# Designing a nanobody against an XRE family transcriptional regulator

The target, an XRE family transcriptional regulator from Aurantimonadaceae: MTAADVRQILAAACRTAGSAKAWAAANGCSPSYVAEVLAGTRDPGPKILDGLGVEKVVGYRRVTCPE

The starting nanobody binder, numbered sequentially along its chain: QVQLQESGGGLVQAGGSLRLSCAASERISDDTVMGWFRQGPGKEREFAAAIFLIVGYAYYADSVKGRFTISRDNDKNTVYLQMNSLKPDDTAVYYCAALPIRHRFRVSDESSYDYWGQGTQVTVSS

Predicted complex (target, then binder):
């Protein structure tokens, strides 16, 4: 899953939350951080990935101890 | 209100293939994750596969990765689960489910899904 994929999913989550601001408030993110990620000027970080339920797909660290 | 109906289940020999279909009663918004869950005899219902309709990205449980493929048709009313190299352990009732993307969700967590089909039985004989 690419950063571009995450941005599209985030946009969908913001639409269903009613706004990027509403989504940001619900997920403990600043509205400006969410806006920068949506605009593509900043990469999505842990709070966005966790709020979207996708942290497992971007986190290589979760597979470094496979067994 | 979306209603989901699975089809394509049946009896198949080990090593065989089946394709399940999930028909939605109305057009599914791109802001939706479509998922397949399964419940084997005496087991809890478990995640099998999901697809983010907005981007076409698919998620798979480790137990089915490489053997199952989730996809959608171009008009987005139907989602498919192609099941190859079937094993007796794949015997289960398979459920289609829909997750309208929202504030917080997990694609592998059945509690995140709002809409469910009635299920279709898949039986894999040895």
């Amino acid at each position: 899953m690419t950063a571009a994929d995450v941005r599209q999913i985030l946009a969908a989550a913001c639409r269903t939350a009613g706004s990027a601001k509403a989504w940001a408030a619900a997920n403990g993110c600043s509205p400006s951080y969410v806006a920068e990620v949506l605009a593509g000027t900043r990469d999505p970080g842990p709070k966005i990935l966790d709020g979207l339920g996708v942290e497992k797909v971007v986190g290589y660290r979760r597979v470094t101890c496979p067994e | 209100q979306v209603q989901l109906q699975e089809s394509g289940g049946g009896l198949v020999q080990a090593g065989g293939s089946l394709r399940l279909s999930c028909a939605a009663s109305e057009r599914i918004s791109d802001d939706t994750v479509m998922g397949w869950f399964r419940q084997g005899p005496g087991k809890e219902r478990e995640f099998a596969a999901a697809i983010f309709l907005i981007v076409g990205y698919a998620y798979y449980a480790d137990s089915v990765k490489g053997r199952f493929t989730i996809s959608r048709d171009n008009d987005k009313n139907t989602v498919y689960l192609q099941m190859n190299s079937l094993k007796p352990d794949d015997t289960a009732v398979y459920y289609c489910a829909a997750l309208p993307i929202r504030h917080r969700f997990r694609v592998s967590d059945e509690s995140s899904y709002d809409y469910w089909g009635q299920g279709t039985q898949v039986t894999v004989s040895s």

Every structure and binding effect described here is a computational prediction, not a measurement.

## Near target residues D50 to V57

Round 1. Does R106→N, in the binder's CDR3, improve binding?

Prediction: No, binding stays about the same, and the starting design remains the running best. R106 forms a salt bridge with target D50, hydrogen-bonds to its backbone and rests against target G53. The shorter, neutral asparagine only grazes G53. The charge pair seems to add little here, perhaps because water competes for both partners.

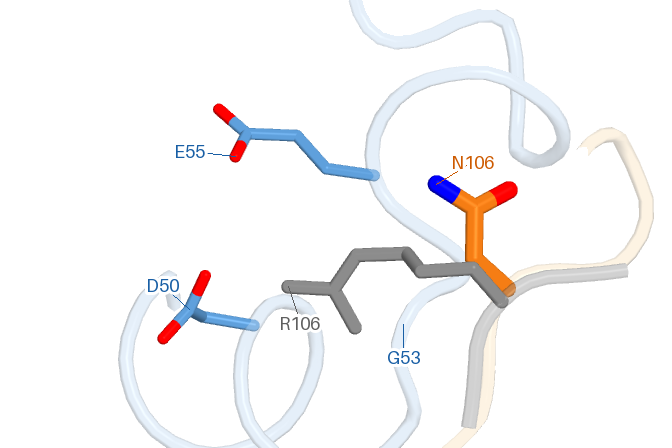
R106→N near target D50, G53 and E55, with the old side chain gray, the new one orange and target residues blue. Each close-up shows one of several predicted models, with close polar atoms joined by dashes; the text follows the consensus of the predictions, so the two can differ.

Round 2. What is the binding outcome of Y59→I in CDR2?

Prediction: No meaningful shift, so the change is not kept. The tyrosine only brushes target V54, while isoleucine settles against target V57. Trading one small nonpolar contact for another apparently makes little difference.

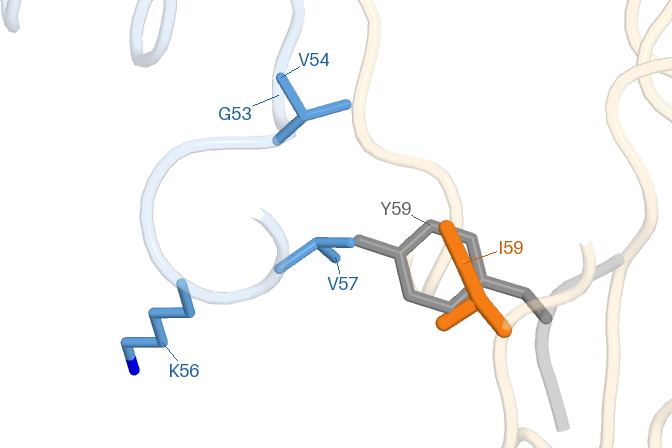
Y59→I with target G53, V54, K56 and V57.

## CDR3 and the flank of CDR2

Round 3. Does the CDR3 variant R102→Y bind less or more avidly than the running best?

Prediction: Far more avidly, and it becomes the running best. Arginine makes only glancing contact with target A13, T16 and W23. Tyrosine lies against target T16, A17, W23 and A26, with a backbone hydrogen bond to W23. A broad ring probably suits this largely nonpolar patch better than a flexible, charged chain.

The pose shifts too. Binder I101 reaches target I9, and binder R104 makes a backbone-to-backbone hydrogen bond with target G51. Binder H103 gives up backbone hydrogen bonds to target W23 and N27 but now leans on W23.

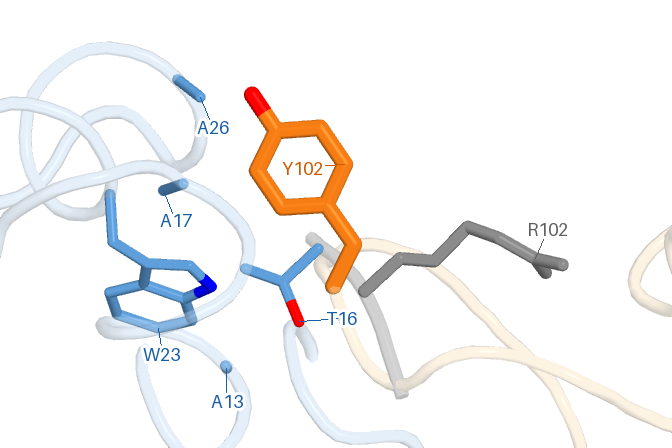
R102→Y with target A13, T16, A17, W23 and A26.

Round 4. Before A58→T in CDR2 goes on the order sheet, does it hurt binding?

Prediction: Yes, binding suffers badly, and the change is dropped. Neither residue touches the target steadily. Binder F52 picks up target V54, while binder Y102 loses target A26. These small differences do not explain so large a fall.

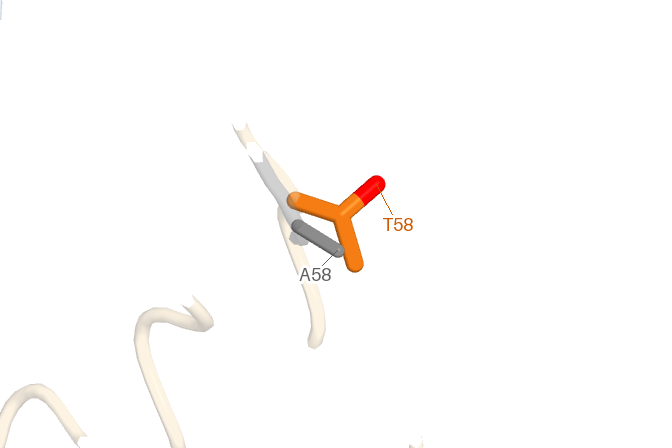
A58→T, with no target residue close enough to be drawn.

Round 5. Does S108→D in CDR3 make the binder hold the target better?

Prediction: No, binding is about the same, and serine stays. Neither side chain has a lasting contact with the target, so the added negative charge seems to find no partner and cause no trouble.

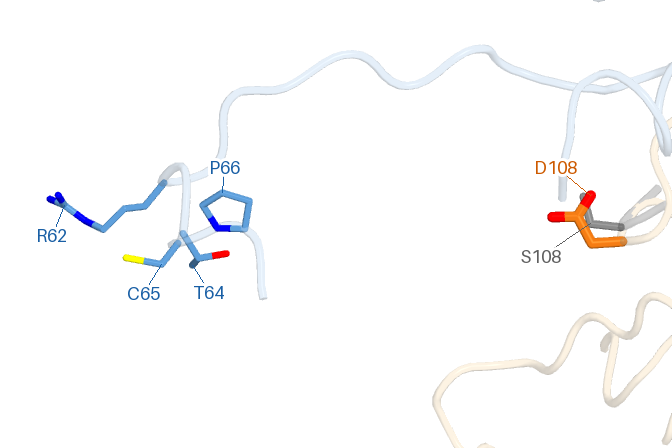
S108→D with target R62, T64, C65 and P66.

Round 6. What does P100→R in CDR3 do to binding?

Prediction: A large reduction, so it is set aside. The proline has no steady target contact, and the arginine variant cannot be placed on the target with confidence. Proline restricts a loop's backbone, but without a reliable pose the cause remains unknown.

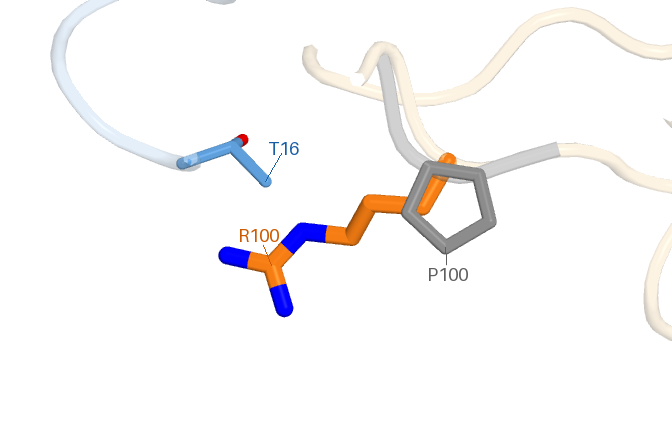
P100→R near target T16.

Round 7. With F105→L in CDR3, does the binder hold on less or more avidly?

Prediction: Far less avidly, and phenylalanine stays. Both side chains sit against target L52, but three other contacts disappear: binder Y59 with target M1, binder I101 with target I9, and binder Y102 with target A17. The larger ring may fill this nonpolar site in a way that keeps the rest of the binder seated.

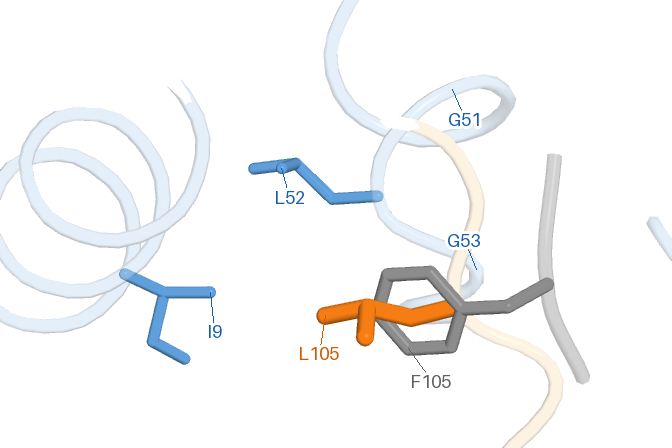
F105→L with target I9, G51, L52 and G53.

## Ring-bearing positions in CDR2 and CDR3

Round 8. Would F52→L in CDR2 hurt binding?

Prediction: Yes, severely, so it is not carried forward. Phenylalanine spans target M1 and I9, whereas leucine reaches only I9. The pose moves, and although binder Y57 gains a hydrogen bond to target D5, binder Y59, I101 and Y102 lose target M1, I9 and A26, respectively. Covering both M1 and I9 seems to take an aromatic ring.

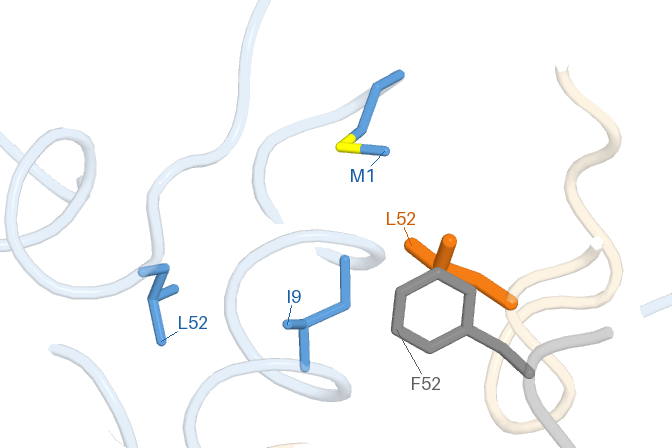
F52→L with target M1, I9 and L52.

Round 9. Do Y57→W in CDR2, with Y102→H and V107→I in CDR3, improve binding?

Prediction: No, binding is much worse, and none is kept. W57 retains the contact with target M1 and adds target V57, while I107 grazes target G53 and V57 where valine had no steady contact. H102 merely skims target A13 and T16, giving up tyrosine's broad contact and hydrogen bond, and the pose shifts. Given round 3, the smaller, more polar ring is a likely culprit, though the three changes cannot be separated.

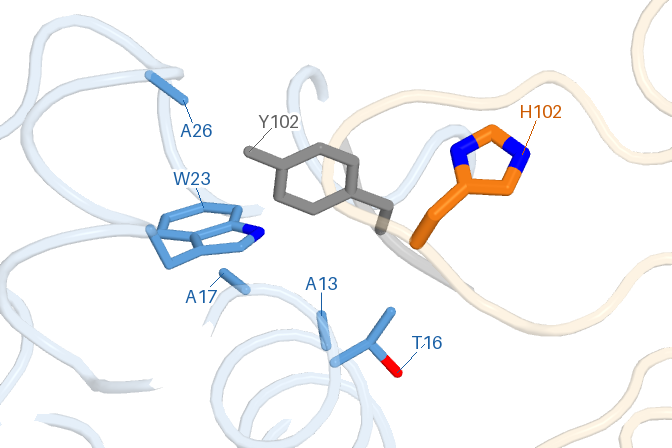
Y102→H with target A13, T16, A17, W23 and A26.

Round 10. What is the outcome of Y59→F in CDR2 together with H103→Y and F105→N in CDR3?

Prediction: A large reduction in binding, and the running best stands. Position 59 moves from target M1 to V57, and position 103 from target W23 and A26 to N27. Polar N105 hardly reaches target L52 and G53, where phenylalanine sat firmly on L52. That loss agrees with round 7, but the other two changes may share the blame.

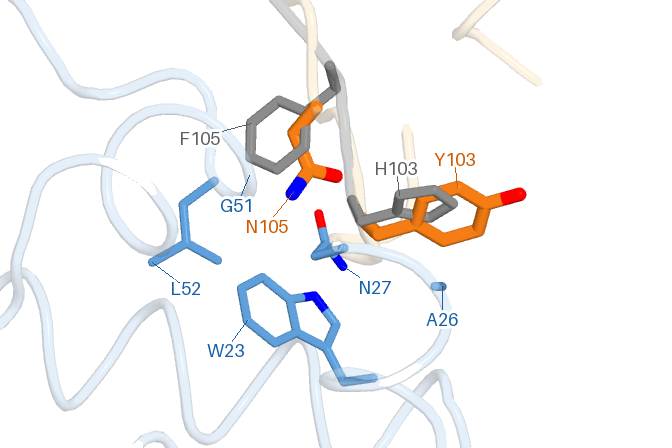
H103→Y and F105→N with target W23, A26, N27, G51 and L52.

## Around target I9 and T16

Round 11. Does the CDR3 variant I101→G bind less or more avidly than the running best?

Prediction: Far less avidly, so isoleucine stays. It covers target I9, A12 and A13 and makes a backbone hydrogen bond to target T16. Glycine keeps only a faint touch on T16. The pose shifts, and binder D31 and I54 slip off target A12 and Q8, respectively. Removing the side chain probably uncovers a nonpolar stretch of helix and loosens the loop.

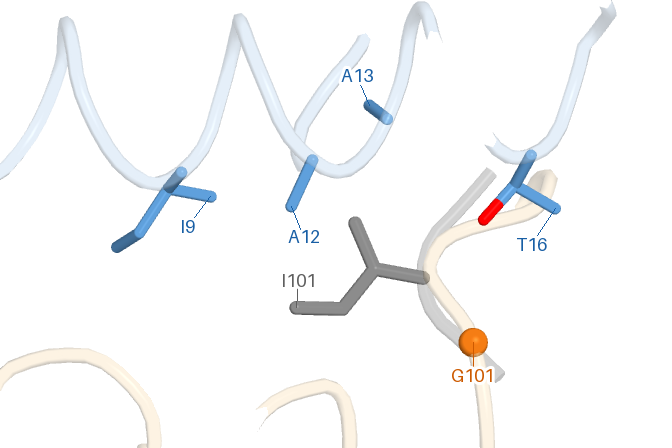
I101→G with target I9, A12, A13 and T16.

Round 12. Would ordering F52→Y and G56→N in CDR2, with P100→R in CDR3, cost any binding?

Prediction: No, the combination helps, and all three changes enter the new running best. Y52 keeps an aromatic ring on target M1 and I9. N56, like the glycine, has no steady target contact. R100 rests on target T16, a contact proline lacked, while binder Y59 loses target M1 and binder Y102 loses target A26.

No single change can take the credit. P100→R fared very poorly alone in round 6, so its effect appears to depend on the changes that accompany it.

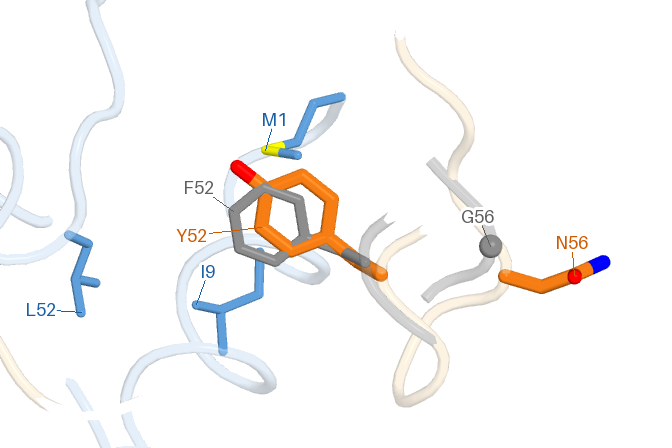
F52→Y and G56→N with target M1, I9 and L52.

Round 13. Does binding go up with Y57→G in CDR2 plus R100→K and Y102→M in CDR3?

Prediction: No, it falls steeply, and all three are dropped. Each contact thins to a light touch: G57 on target M1, K100 on target T16, and M102 on target A13, T16 and W23. Binder D31 also loses its salt bridge with target R15. Binder Y52 gains hydrogen bonds to the backbone of target L52 and G53, which apparently cannot make up for the combined losses.

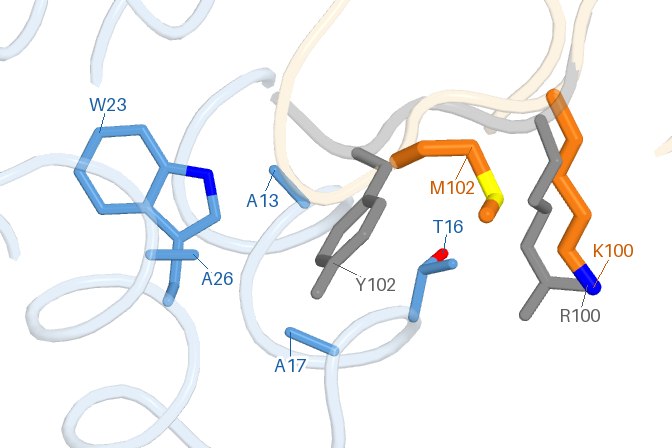
Y102→M and R100→K with target A13, T16, A17, W23 and A26.

Round 14. What comes of combining R100→K, I101→G and R106→N in CDR3?

Prediction: A large reduction in binding, leaving the running best unchanged. K100 and G101 only graze target T16, and N106 gives up the bonds to target D50. Binder Y102 also leaves target T16 and A17. The missing isoleucine could be explanation enough, since I101→G alone was very costly in an earlier design, whereas R106→N alone was about neutral.

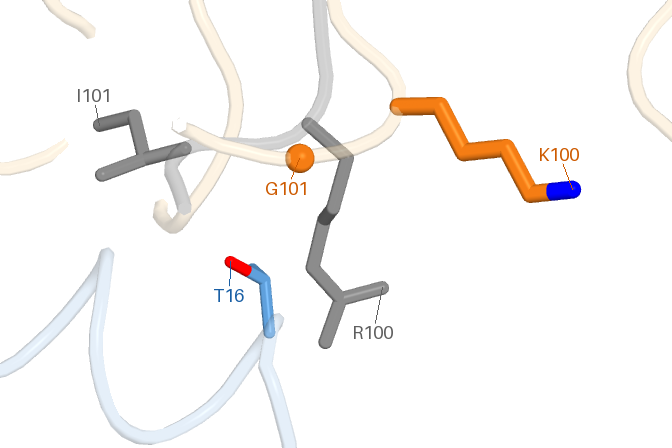
I101→G and R100→K near target T16, with the old binder laid onto the new pose.

Round 15. With I101→R, R104→I and R106→N in CDR3, is binding less or more avid?

Prediction: Far less avid, and none is adopted. R101 abandons target I9, A12 and A13 and just brushes T16. Position 104 trades its backbone hydrogen bond with target G51 for contact with target A26, and N106 has no steady partner. A charged side chain is probably a poor match for isoleucine's nonpolar site, though this round does not isolate it.

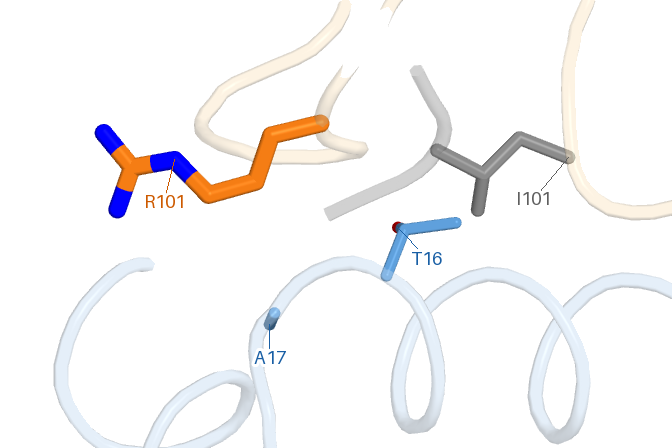
I101→R near target T16 and A17, with the old binder laid onto the new pose.

Round 16. Does R100→E in CDR3 hurt binding?

Prediction: Yes, greatly, so arginine stays. Glutamate loses the contact with target T16. Nearby, binder I101 loses target A12, binder Y102 no longer lies against target W23, and binder R104 loses its bond to target G51. Arginine's reach may help seat the loop in this design. It forms no salt bridge, so the contacts do not show whether charge matters.

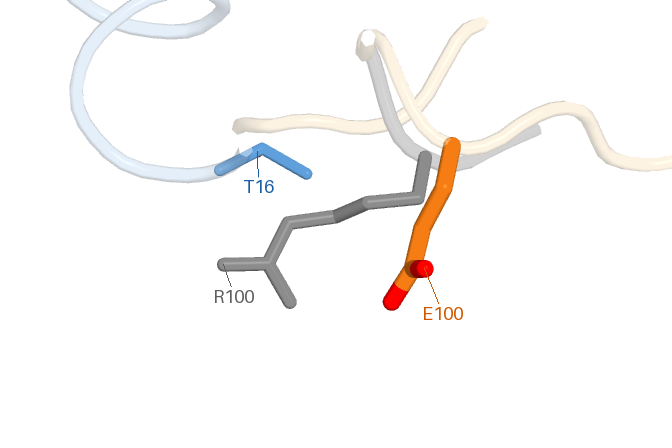
R100→E near target T16.

Round 17. Does I101→F in CDR3 strengthen binding?

Prediction: No, binding is much weaker, and the change is discarded. Phenylalanine still covers target I9, A12 and A13, but the backbone hydrogen bond to target T16 is gone. Binder Y102 comes away from target W23, and binder R104 switches its hydrogen bond from target G51 to N27. The bulkier ring probably displaces the loop, so being hydrophobic is not enough here.

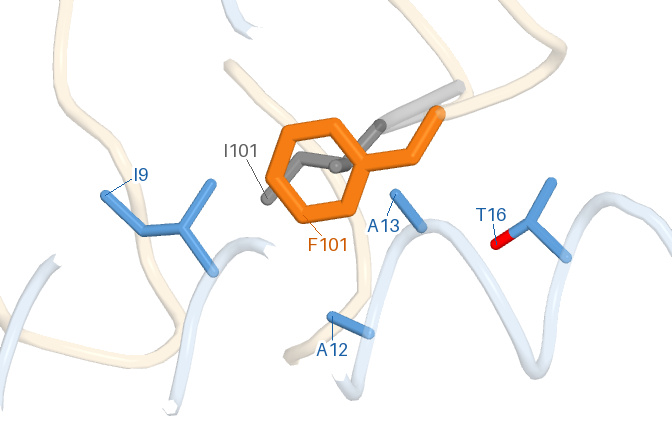
I101→F with target I9, A12, A13 and T16.

## What this target wants from a binder

The best design overall comes from round 12 and carries F52→Y, G56→N, P100→R and R102→Y. It has a confidently modelled interface and is predicted to bind far better than the starting nanobody.

Its sequence: QVQLQESGGGLVQAGGSLRLSCAASERISDDTVMGWFRQGPGKEREFAAAIYLIVNYAYYADSVKGRFTISRDNDKNTVYLQMNSLKPDDTAVYYCAALRIYHRFRVSDESSYDYWGQGTQVTVSS

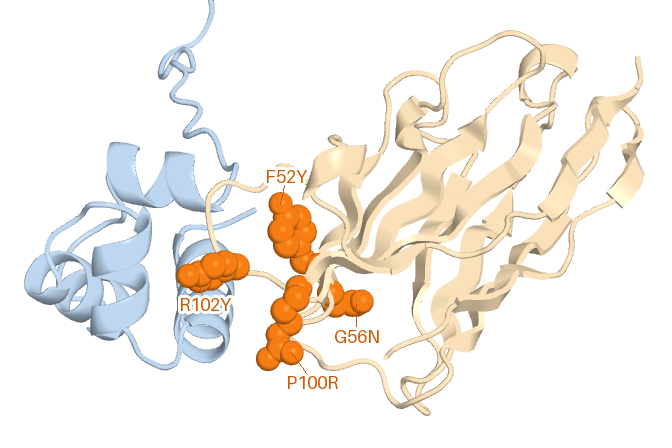
The whole final complex, with the target pale blue, the binder pale orange and side chains that differ from the start as orange spheres.

The predictions favor close-fitting nonpolar contact, led by CDR3. Binder position 101 does best with isoleucine on target I9, A12 and A13, position 102 with tyrosine on target T16, A17 and W23, and position 105 with phenylalanine on target L52. In CDR2, they favor an aromatic ring at 52 across target M1 and I9. Arginine at 100 is favored only alongside binder Y52 and N56.

Binder I54, V55, Y57, H103 and R104 and the salt bridge from binder D31 to target R15 complete the modelled interface, though none is tested alone. Binder positions 59, 106 and 108 each tolerate the one change tried singly, even when that removes the salt bridge to target D50.

The predictions argue against shrinking the rings at binder positions 52 and 105, replacing Y102, making 101 tiny or bulkier, and placing glutamate at 100. They also disfavor threonine at 58, a reminder that a residue can matter without touching the target.